The target is a DUF5340 domain-containing protein from Cyanophyceae.

Target sequence: MEPIPLPSPIHYELILQLLEKQTMTSVGNNQDLRNQVNQLIITLRKAASQQKRLEEACQVSSIVIDHRWSINHLPDKVDCS

Starting nanobody: QVQLVESGGGSVQAGGSLRLSCAASGNENSFIRMGWFRQGPGKEREGVASIGSLTGWTYYTDSVKGRFTISQDNAKNTIYLQMNSLKPEDTAMYFCAGLIVDLGFYGRLYITEYWGRGTQVTVSS

Structure prediction before any mutation:
């Protein structure tokens, strides 16, 4: 079976950090907006948990996963020696 | 300004255990993801384990699954690597690394990798 393409874990983490660090600050004291942003955060955390469960099921079935579009690759070495 | 400092390396006999620590300083808004990498003699650096700060989502290379455990203490900006059932092939320089994300000019995404100096782990048979 070909590897199953899935988002990299960093995709969820980037969006969560934006929401927590910048979006929540920007909505200030507007309680309705704060509640809506909080619900968005909760929904994303649940989605990440669901993908984790999917990945665990793939491992039990010996299905290979391909985490695509990662933006957090270590750069190829620019080794100066 | 941002520093990653590893500790806990050393020499141990096969089957033994070690616990590595990596403390981060100089950035009050934490790394988005931190992890451990290692480089053995004459080999390329490879990822060992990583953990997402906000998700707790752990990832392990196959050769260490079931033996190594990564964890975090976000209040201390510190991650740990508990290494059990060590084998001679685990001998390597172990590096802590972390990713910091910043939204730069006009919302452009900047991702910066920070690396510690490394701590040596030597497993004798």
């Amino acid at each position: 079976m070909e590897p199953i393409p899935l988002p990299s874990p960093i995709h969820y983490e980037l969006i969560l950090q934006l929401l927590e660090k910048q979006t929540m600050t920007s909505v200030g004291n507007n309680q309705d907006l704060r509640n809506q942003v909080n619900q968005l955060i909760i929904t994303l955390r649940k989605a990440a948990s669901q993908q984790k469960r999917l990945e665990e099921a793939c491992q039990v079935s010996s299905i290979v996963i391909d985490h695509r579009w990662s933006i957090n690759h270590l750069p190829d070495k620019v080794d100066c020696s | 300004q941002v520093q990653l400092v590893e500790s806990g390396g050393g020499s141990v006999q096969a089957g033994g255990s070690l616990r590595l620590s990596c403390a981060a300083s100089g950035n009050e808004n934490s790394f988005i993801r931190m992890g451990w990498f290692r480089q053995g003699p004459g080999k390329e650096r490879e990822g060992v384990a990583s953990i997402g700060s906000l998700t707790g989502w752990t990832y392990y290379t196959d050769s260490v699954k079931g033996r190594f455990t990564i964890s975090q203490d976000n209040a201390k900006n510190t991650i740990y690597l508990q290494m059990n059932s060590l084998k001679p092939e685990d001998t390597a320089m172990y590096f802590c690394a972390g990713l910091i994300v910043d939204l730069g000019f006009y919302g452009r995404l900047y991702i910066t990798e920070y690396w510690g100096r490394g701590t040596q782990v030597t497993v004798s048979s």

Every structure and binding outcome here is a computer prediction, not a measurement.

We begin with N29S+L99V, in the binder's CDR1 and CDR3 (numbering runs straight along each chain), and it ranks about the same as the starting nanobody. Neither sequence can be placed on the target with confidence, so we have no contacts to interpret. The start remains our reference, the best design so far, on which each new candidate is built.

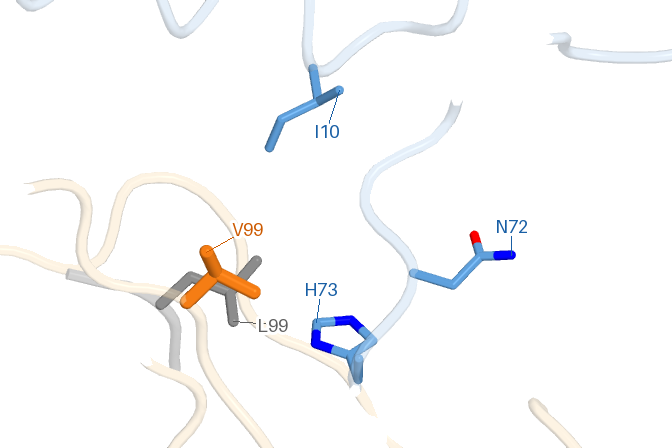
L99V is shown with target I10, N72 and H73, with the old side chain gray, the new one orange and the target's residues blue. Each close-up shows one of several predicted models, with close polar atoms joined by dashes; the text goes by what most predictions agree on, which may be fewer bonds.

I32L+W57F is a better predicted binder, and a defined pose now appears. In CDR1, L32 rests against target I10, E13 and L14, while F57 in CDR2 lies on target A48 and S49. Leucine plausibly suits that largely aliphatic patch, and small target side chains may let a phenyl ring come close to the helix. We cannot divide the credit, and both changes enter the reference.

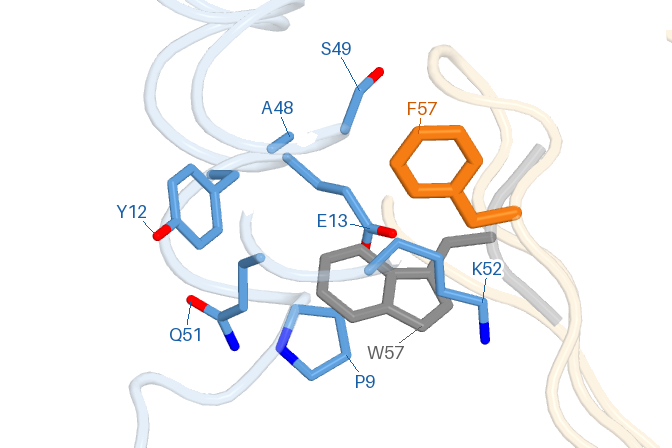
Here is W57F among target residues including A48, S49 and K52.

With R33W+Y59F, the design ranks far worse and loses its reliable pose. In the reference, binder R33 forms a salt bridge with target E13, and binder Y59 hydrogen-bonds to target E55 while touching P9 and H67. Tryptophan removes the charge and phenylalanine removes the hydroxyl. Either loss could matter, as could the bulk of tryptophan, and neither change is kept.

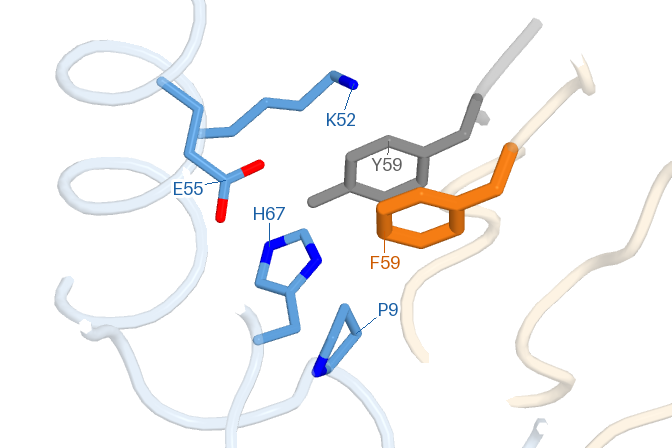
Y59F appears beside target P9, K52, E55 and H67.

V101L+T112A, both in CDR3, is expected to hurt. Binder V101 sits against target L14 in the reference, whereas T112 has no lasting contact. The candidate cannot be positioned reliably, so the contacts do not tell us which change is responsible.

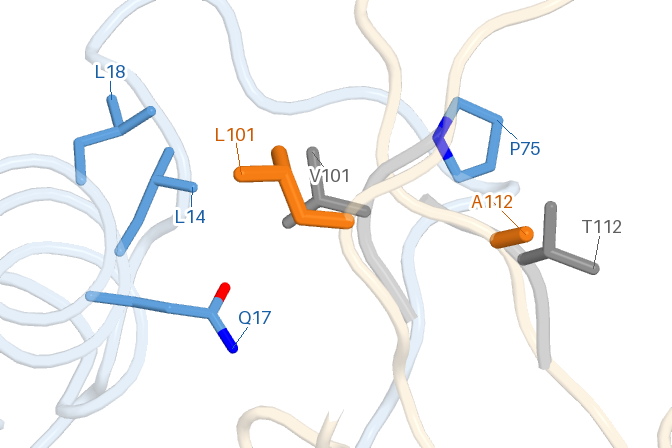
V101L+T112A is drawn with target L14, Q17, L18 and P75.

Next, S30K+L54Q gives a poorer predicted binder, again without a trustworthy pose. Before the changes, the backbone of binder S30 hydrogen-bonds to target Q17. Binder L54 leans on target L16 and Q17, and its backbone bonds to R45. Backbone bonds can in principle survive a new side chain, so the cause is unclear. The reference stands.

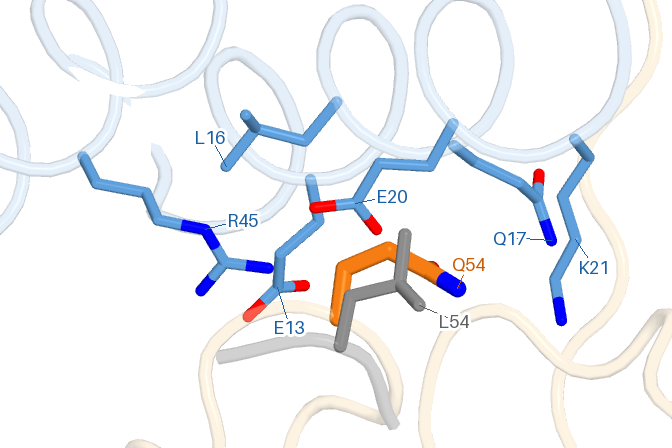
This view shows L54Q with target residues including L16, Q17 and R45.

T55L, a single change in CDR2, ranks better. The threonine hydrogen-bonds to target E13, whereas the leucine nestles against target L16 and R45. The pose shifts, bringing binder I111 onto target L14 and breaking the backbone bond from binder L54 to target R45. Nonpolar contact near target L16 seems to be worth more here than the hydroxyl's bond, and L55 joins the reference.

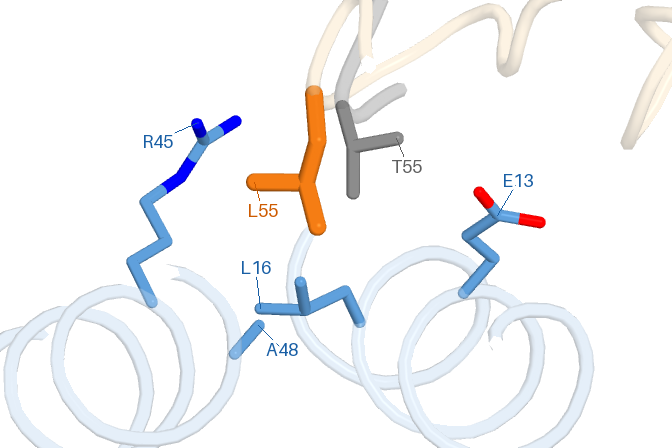
T55L is seen with target E13, L16, R45 and A48.

Y59N+L103W is a much poorer predicted binder, with no dependable placement. Asparagine is probably too short to reproduce both the ring contacts of Y59 with target P9 and H67 and its hydrogen bond to E55. But binder L103 only grazes target L18 and Q22, and a large tryptophan there could also be disruptive. Both changes are dropped.

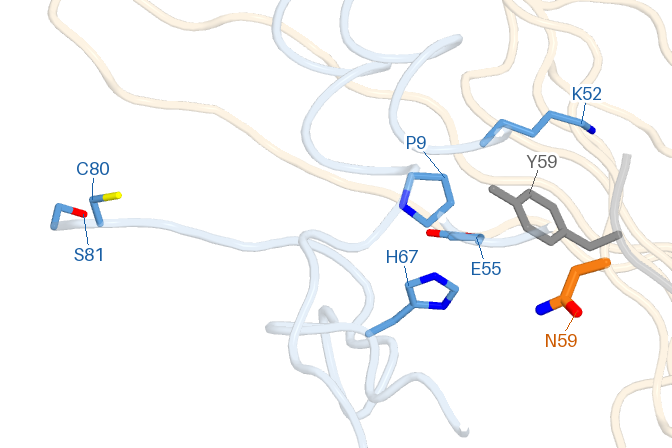
Y59N is pictured with target residues including P9, E55 and H67.

L99S on its own ranks far worse, and the pose becomes uncertain. Binder L99 only brushes target I10 and L74, so its direct contacts hardly explain so large an effect. Perhaps the leucine supports the shape of CDR3 in a way that a small polar serine cannot. The earlier valine here made no difference, but that design had no defined pose to lose.

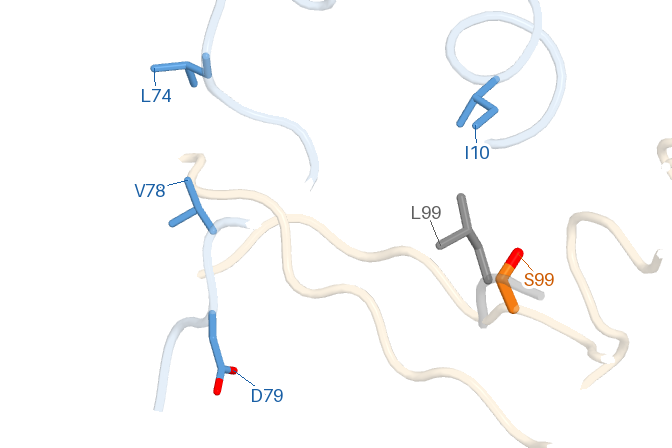
Around L99S we see target I10, L74, V78 and D79.

The CDR3 pair Y110L+E113Y ranks worse. Binder Y110 touches target H73, and its replacement finds no steady partner. At position 113, the glutamate's contact with target L74 gives way to a tyrosine contact with N72. The binder moves and gains some contacts, including backbone bonds to target Q17 and R45, but its L109 and I111 both leave target L14. Losing that hydrophobic cover may outweigh the gains.

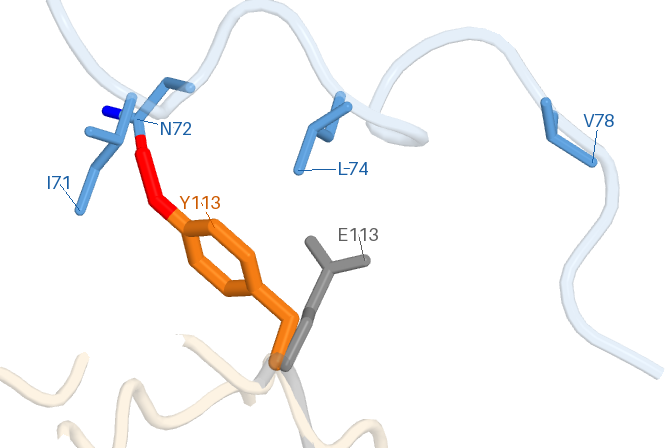
E113Y is displayed with target I71, N72, L74 and V78.

Now L54Q returns alone, and it ranks level with the reference. Glutamine keeps the leucine's contacts with target L16 and Q17, and the backbone bond to target R45 comes back. So this position can accept a polar side chain. That casts suspicion on S30K in the earlier pair, although the reference has changed since then. We keep L54.

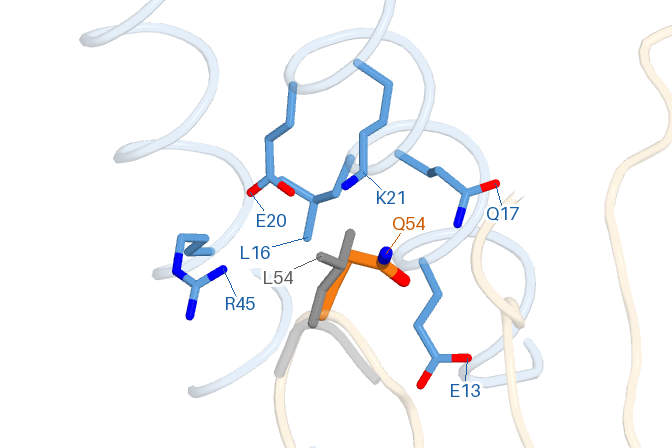
L54Q is shown alongside target E13, L16, Q17, E20, K21 and R45.

R33E+L99F is expected to hurt. Reversing the charge at binder position 33 removes the salt bridge to target E13, and the glutamate only skims target I10 and N72. Binder F99 reaches target I71. In the shifted pose, the backbone of binder residues 53 to 55 bonds to target E13, but binder Y59 no longer packs against target E55, and binder I111 comes off target L14. Charge repulsion and the bulkier ring are both possible causes, and the reference stays.

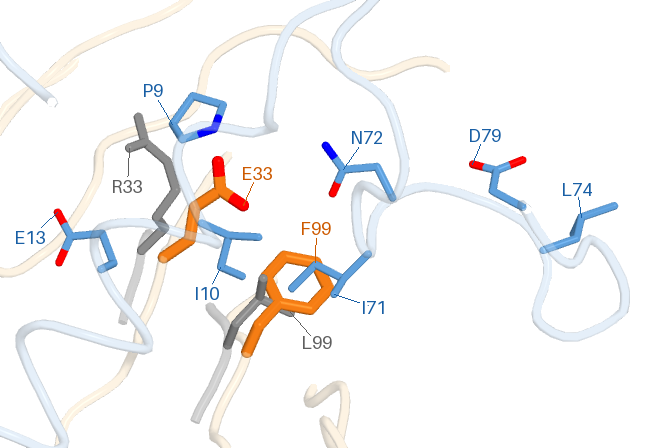
R33E+L99F appears with target residues including I10, E13, I71 and N72.

F57L+E113M ranks far worse, leaving no pose we can trust. In the reference, binder F57 spreads across target A48, S49 and K52, and binder E113 rests on target L74. Leucine may cover that helix surface less well than a flat ring, though we cannot separate this from the loss of the glutamate.

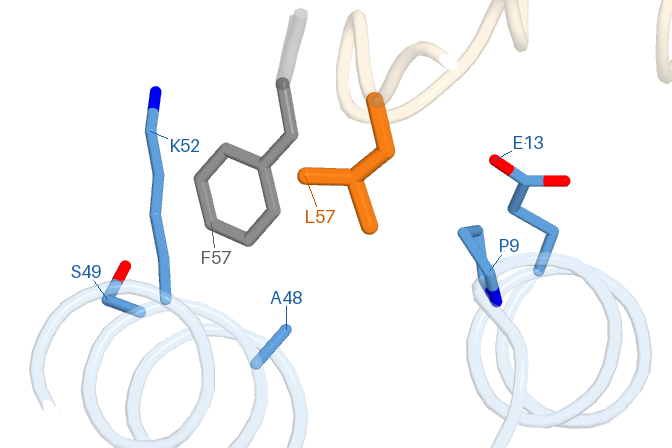
Here F57L is drawn with target P9, E13, A48, S49 and K52.

G52F+L54N, within CDR2, makes a better predicted binder. Glycine scarcely reaches target E13, while phenylalanine covers P9, I10 and E13. Binder N54 trades the leucine's packing for hydrogen bonds to target E20 and R45. As the pose adjusts, the backbone at binder positions 54 and 55 bonds to target E13, and binder R33 loses its salt bridge, which is evidently dispensable in this arrangement. The ring may fill an empty space while the amide suits its charged neighbours. Both changes are carried forward.

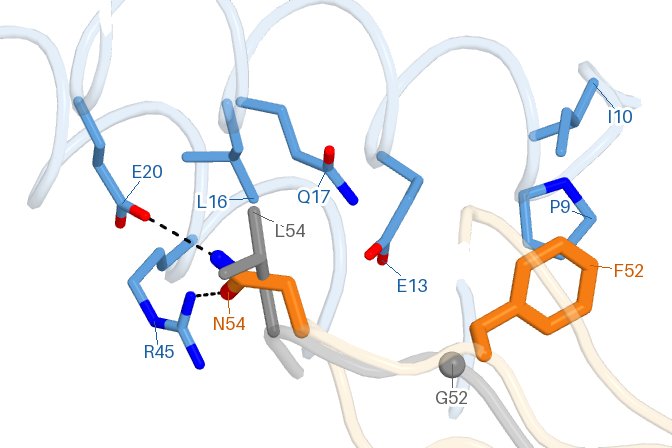
G52F+L54N is shown among target residues including P9, I10, E13, E20 and R45.

N54R leaves the ranking essentially unchanged. Compared with asparagine, arginine lays a longer chain along target E13, L16 and Q17 and forms a salt bridge with E20. It also brings a positive charge near target K21, and binder F31 loses a backbone bond to target Q17. These gains and costs may cancel, and the reference retains N54.

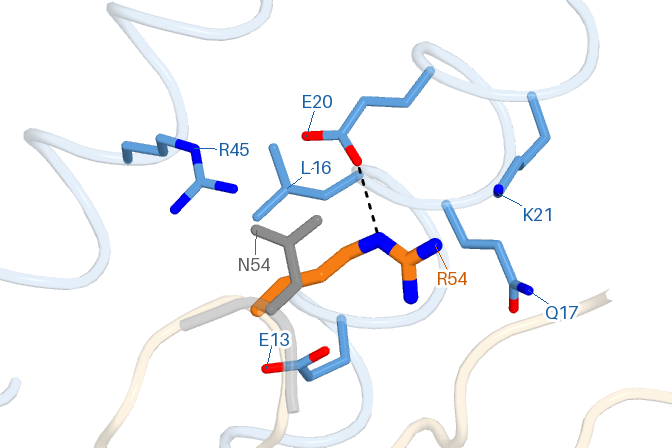
We see N54R with target E13, L16, Q17, E20, K21 and R45.

S50T+N54R ranks better. Binder R54 makes the same contacts as it does alone. What differs is position 50, where serine has no consistent partner but threonine touches target C80 and hydrogen-bonds to its backbone. Since N54R alone is neutral, the comparison points to S50T, at least in the presence of arginine. Threonine's extra methyl may add packing and orient the hydroxyl toward the target's C-terminal loop. The pair becomes part of the reference.

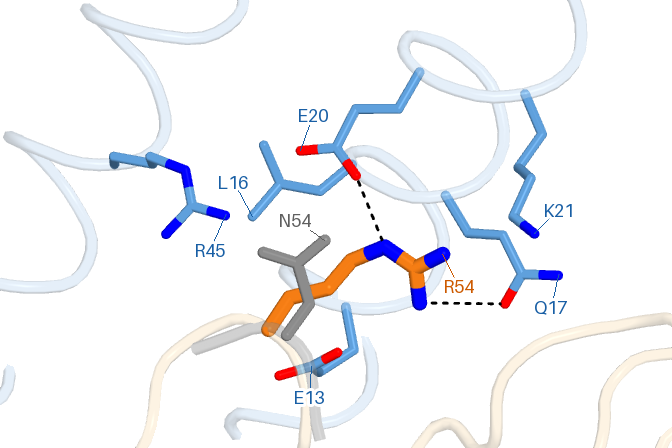
The N54R change in this candidate is drawn with target residues including E13, E20, K21 and R45.

F52A+T58L is expected to hurt a great deal. Alanine gives up the ring's coverage of target P9, I10 and E13, keeping only a glancing contact with P9. Binder L58 lacks the backbone bond that T58 makes to target K52. The pose also shifts, drawing binder R54 off target L16 and Q17 and close to the positive charge of R45. An emptied space at position 52 is a plausible cause, but the two changes are not tested apart.

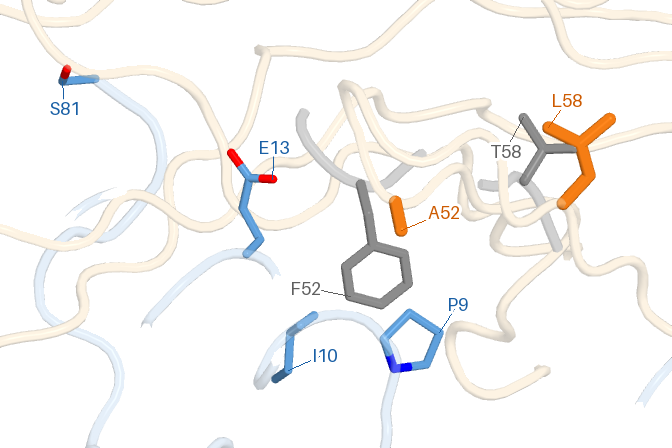
F52A+T58L is pictured with target P9, I10, E13 and S81.

V101L+G104L is neither a better nor a poorer predicted binder. Binder L101 keeps the valine's contact with target L14 but not with Q17, and position 104 makes no steady contact with either side chain. The added hydrophobic bulk seems to find nothing new to cover, so neither change is adopted.

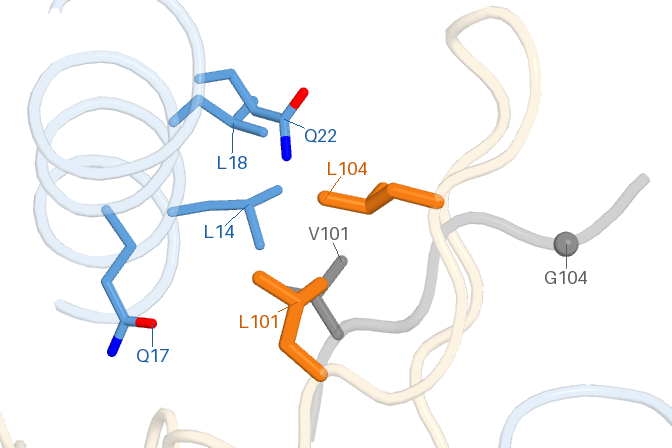
V101L+G104L appears with target L14, Q17, L18 and Q22.

R108S ranks about the same as the reference. Neither arginine nor serine at this CDR3 position engages the target consistently, which probably explains the indifference. R108 stays.

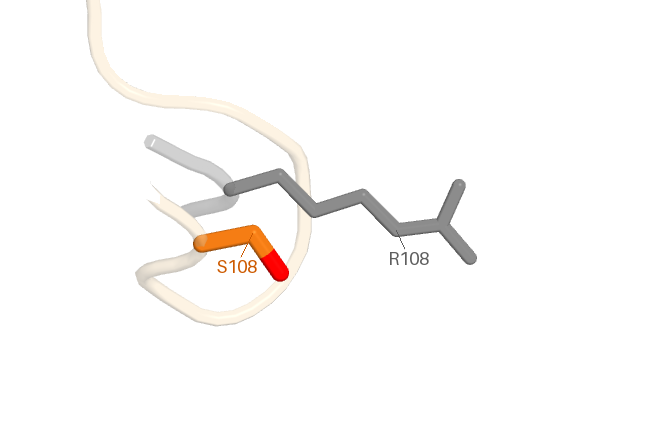
R108S is shown alone, with no target residue close enough to draw.

The best design overall is therefore the one produced by S50T+N54R, which differs from the start by I32L+S50T+G52F+L54R+T55L+W57F. It ranks far better than the starting nanobody, and its interface is predicted with moderate confidence.

Final sequence: QVQLVESGGGSVQAGGSLRLSCAASGNENSFLRMGWFRQGPGKEREGVATIFSRLGFTYYTDSVKGRFTISQDNAKNTIYLQMNSLKPEDTAMYFCAGLIVDLGFYGRLYITEYWGRGTQVTVSS

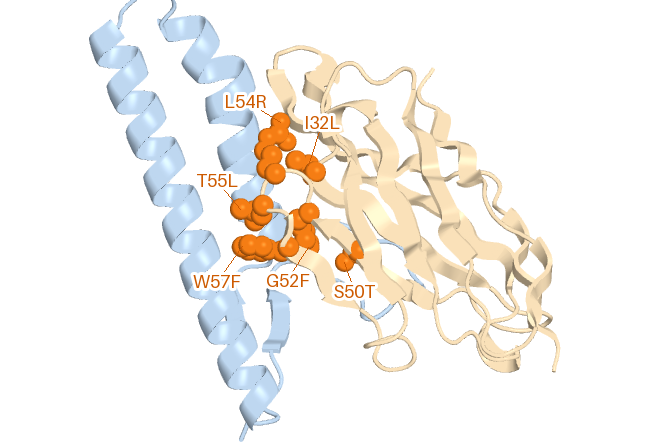
The whole final complex shows the target in pale blue and the binder in pale orange, with side chains that differ from the start as orange spheres.

So what does this target want from a binder? The predictions favor an interface led by CDR2, with nonpolar side chains against the target's helices. That means an aromatic ring at binder position 52 over target P9, I10 and E13, and a phenylalanine at 57 against target P9, A48 and K52. Leucine at 55 covers target L16 and A48, while binder L32, V101 and L109 gather around target L14.

Around that core, they favor well-placed polar groups: threonine at 50 for the backbone of target C80, tyrosine at 59 for target E55, and the backbone of binder residues 53 to 55 for target E13. Position 54, near target E20 and R45, is more permissive, with glutamine matching leucine and arginine matching asparagine. The target's C-terminal loop also meets the binder's R33, I111 and E113 and its framework residues F37 and W115.

The clearest thing to avoid is serine in place of binder L99, despite how little that leucine touches the target. The predictions also disfavor candidates that strip the rings from 52, 57 or 59, put an acid or a tryptophan at 33, or pull CDR3 away from target L14, although those lessons all come from paired changes and are less certain.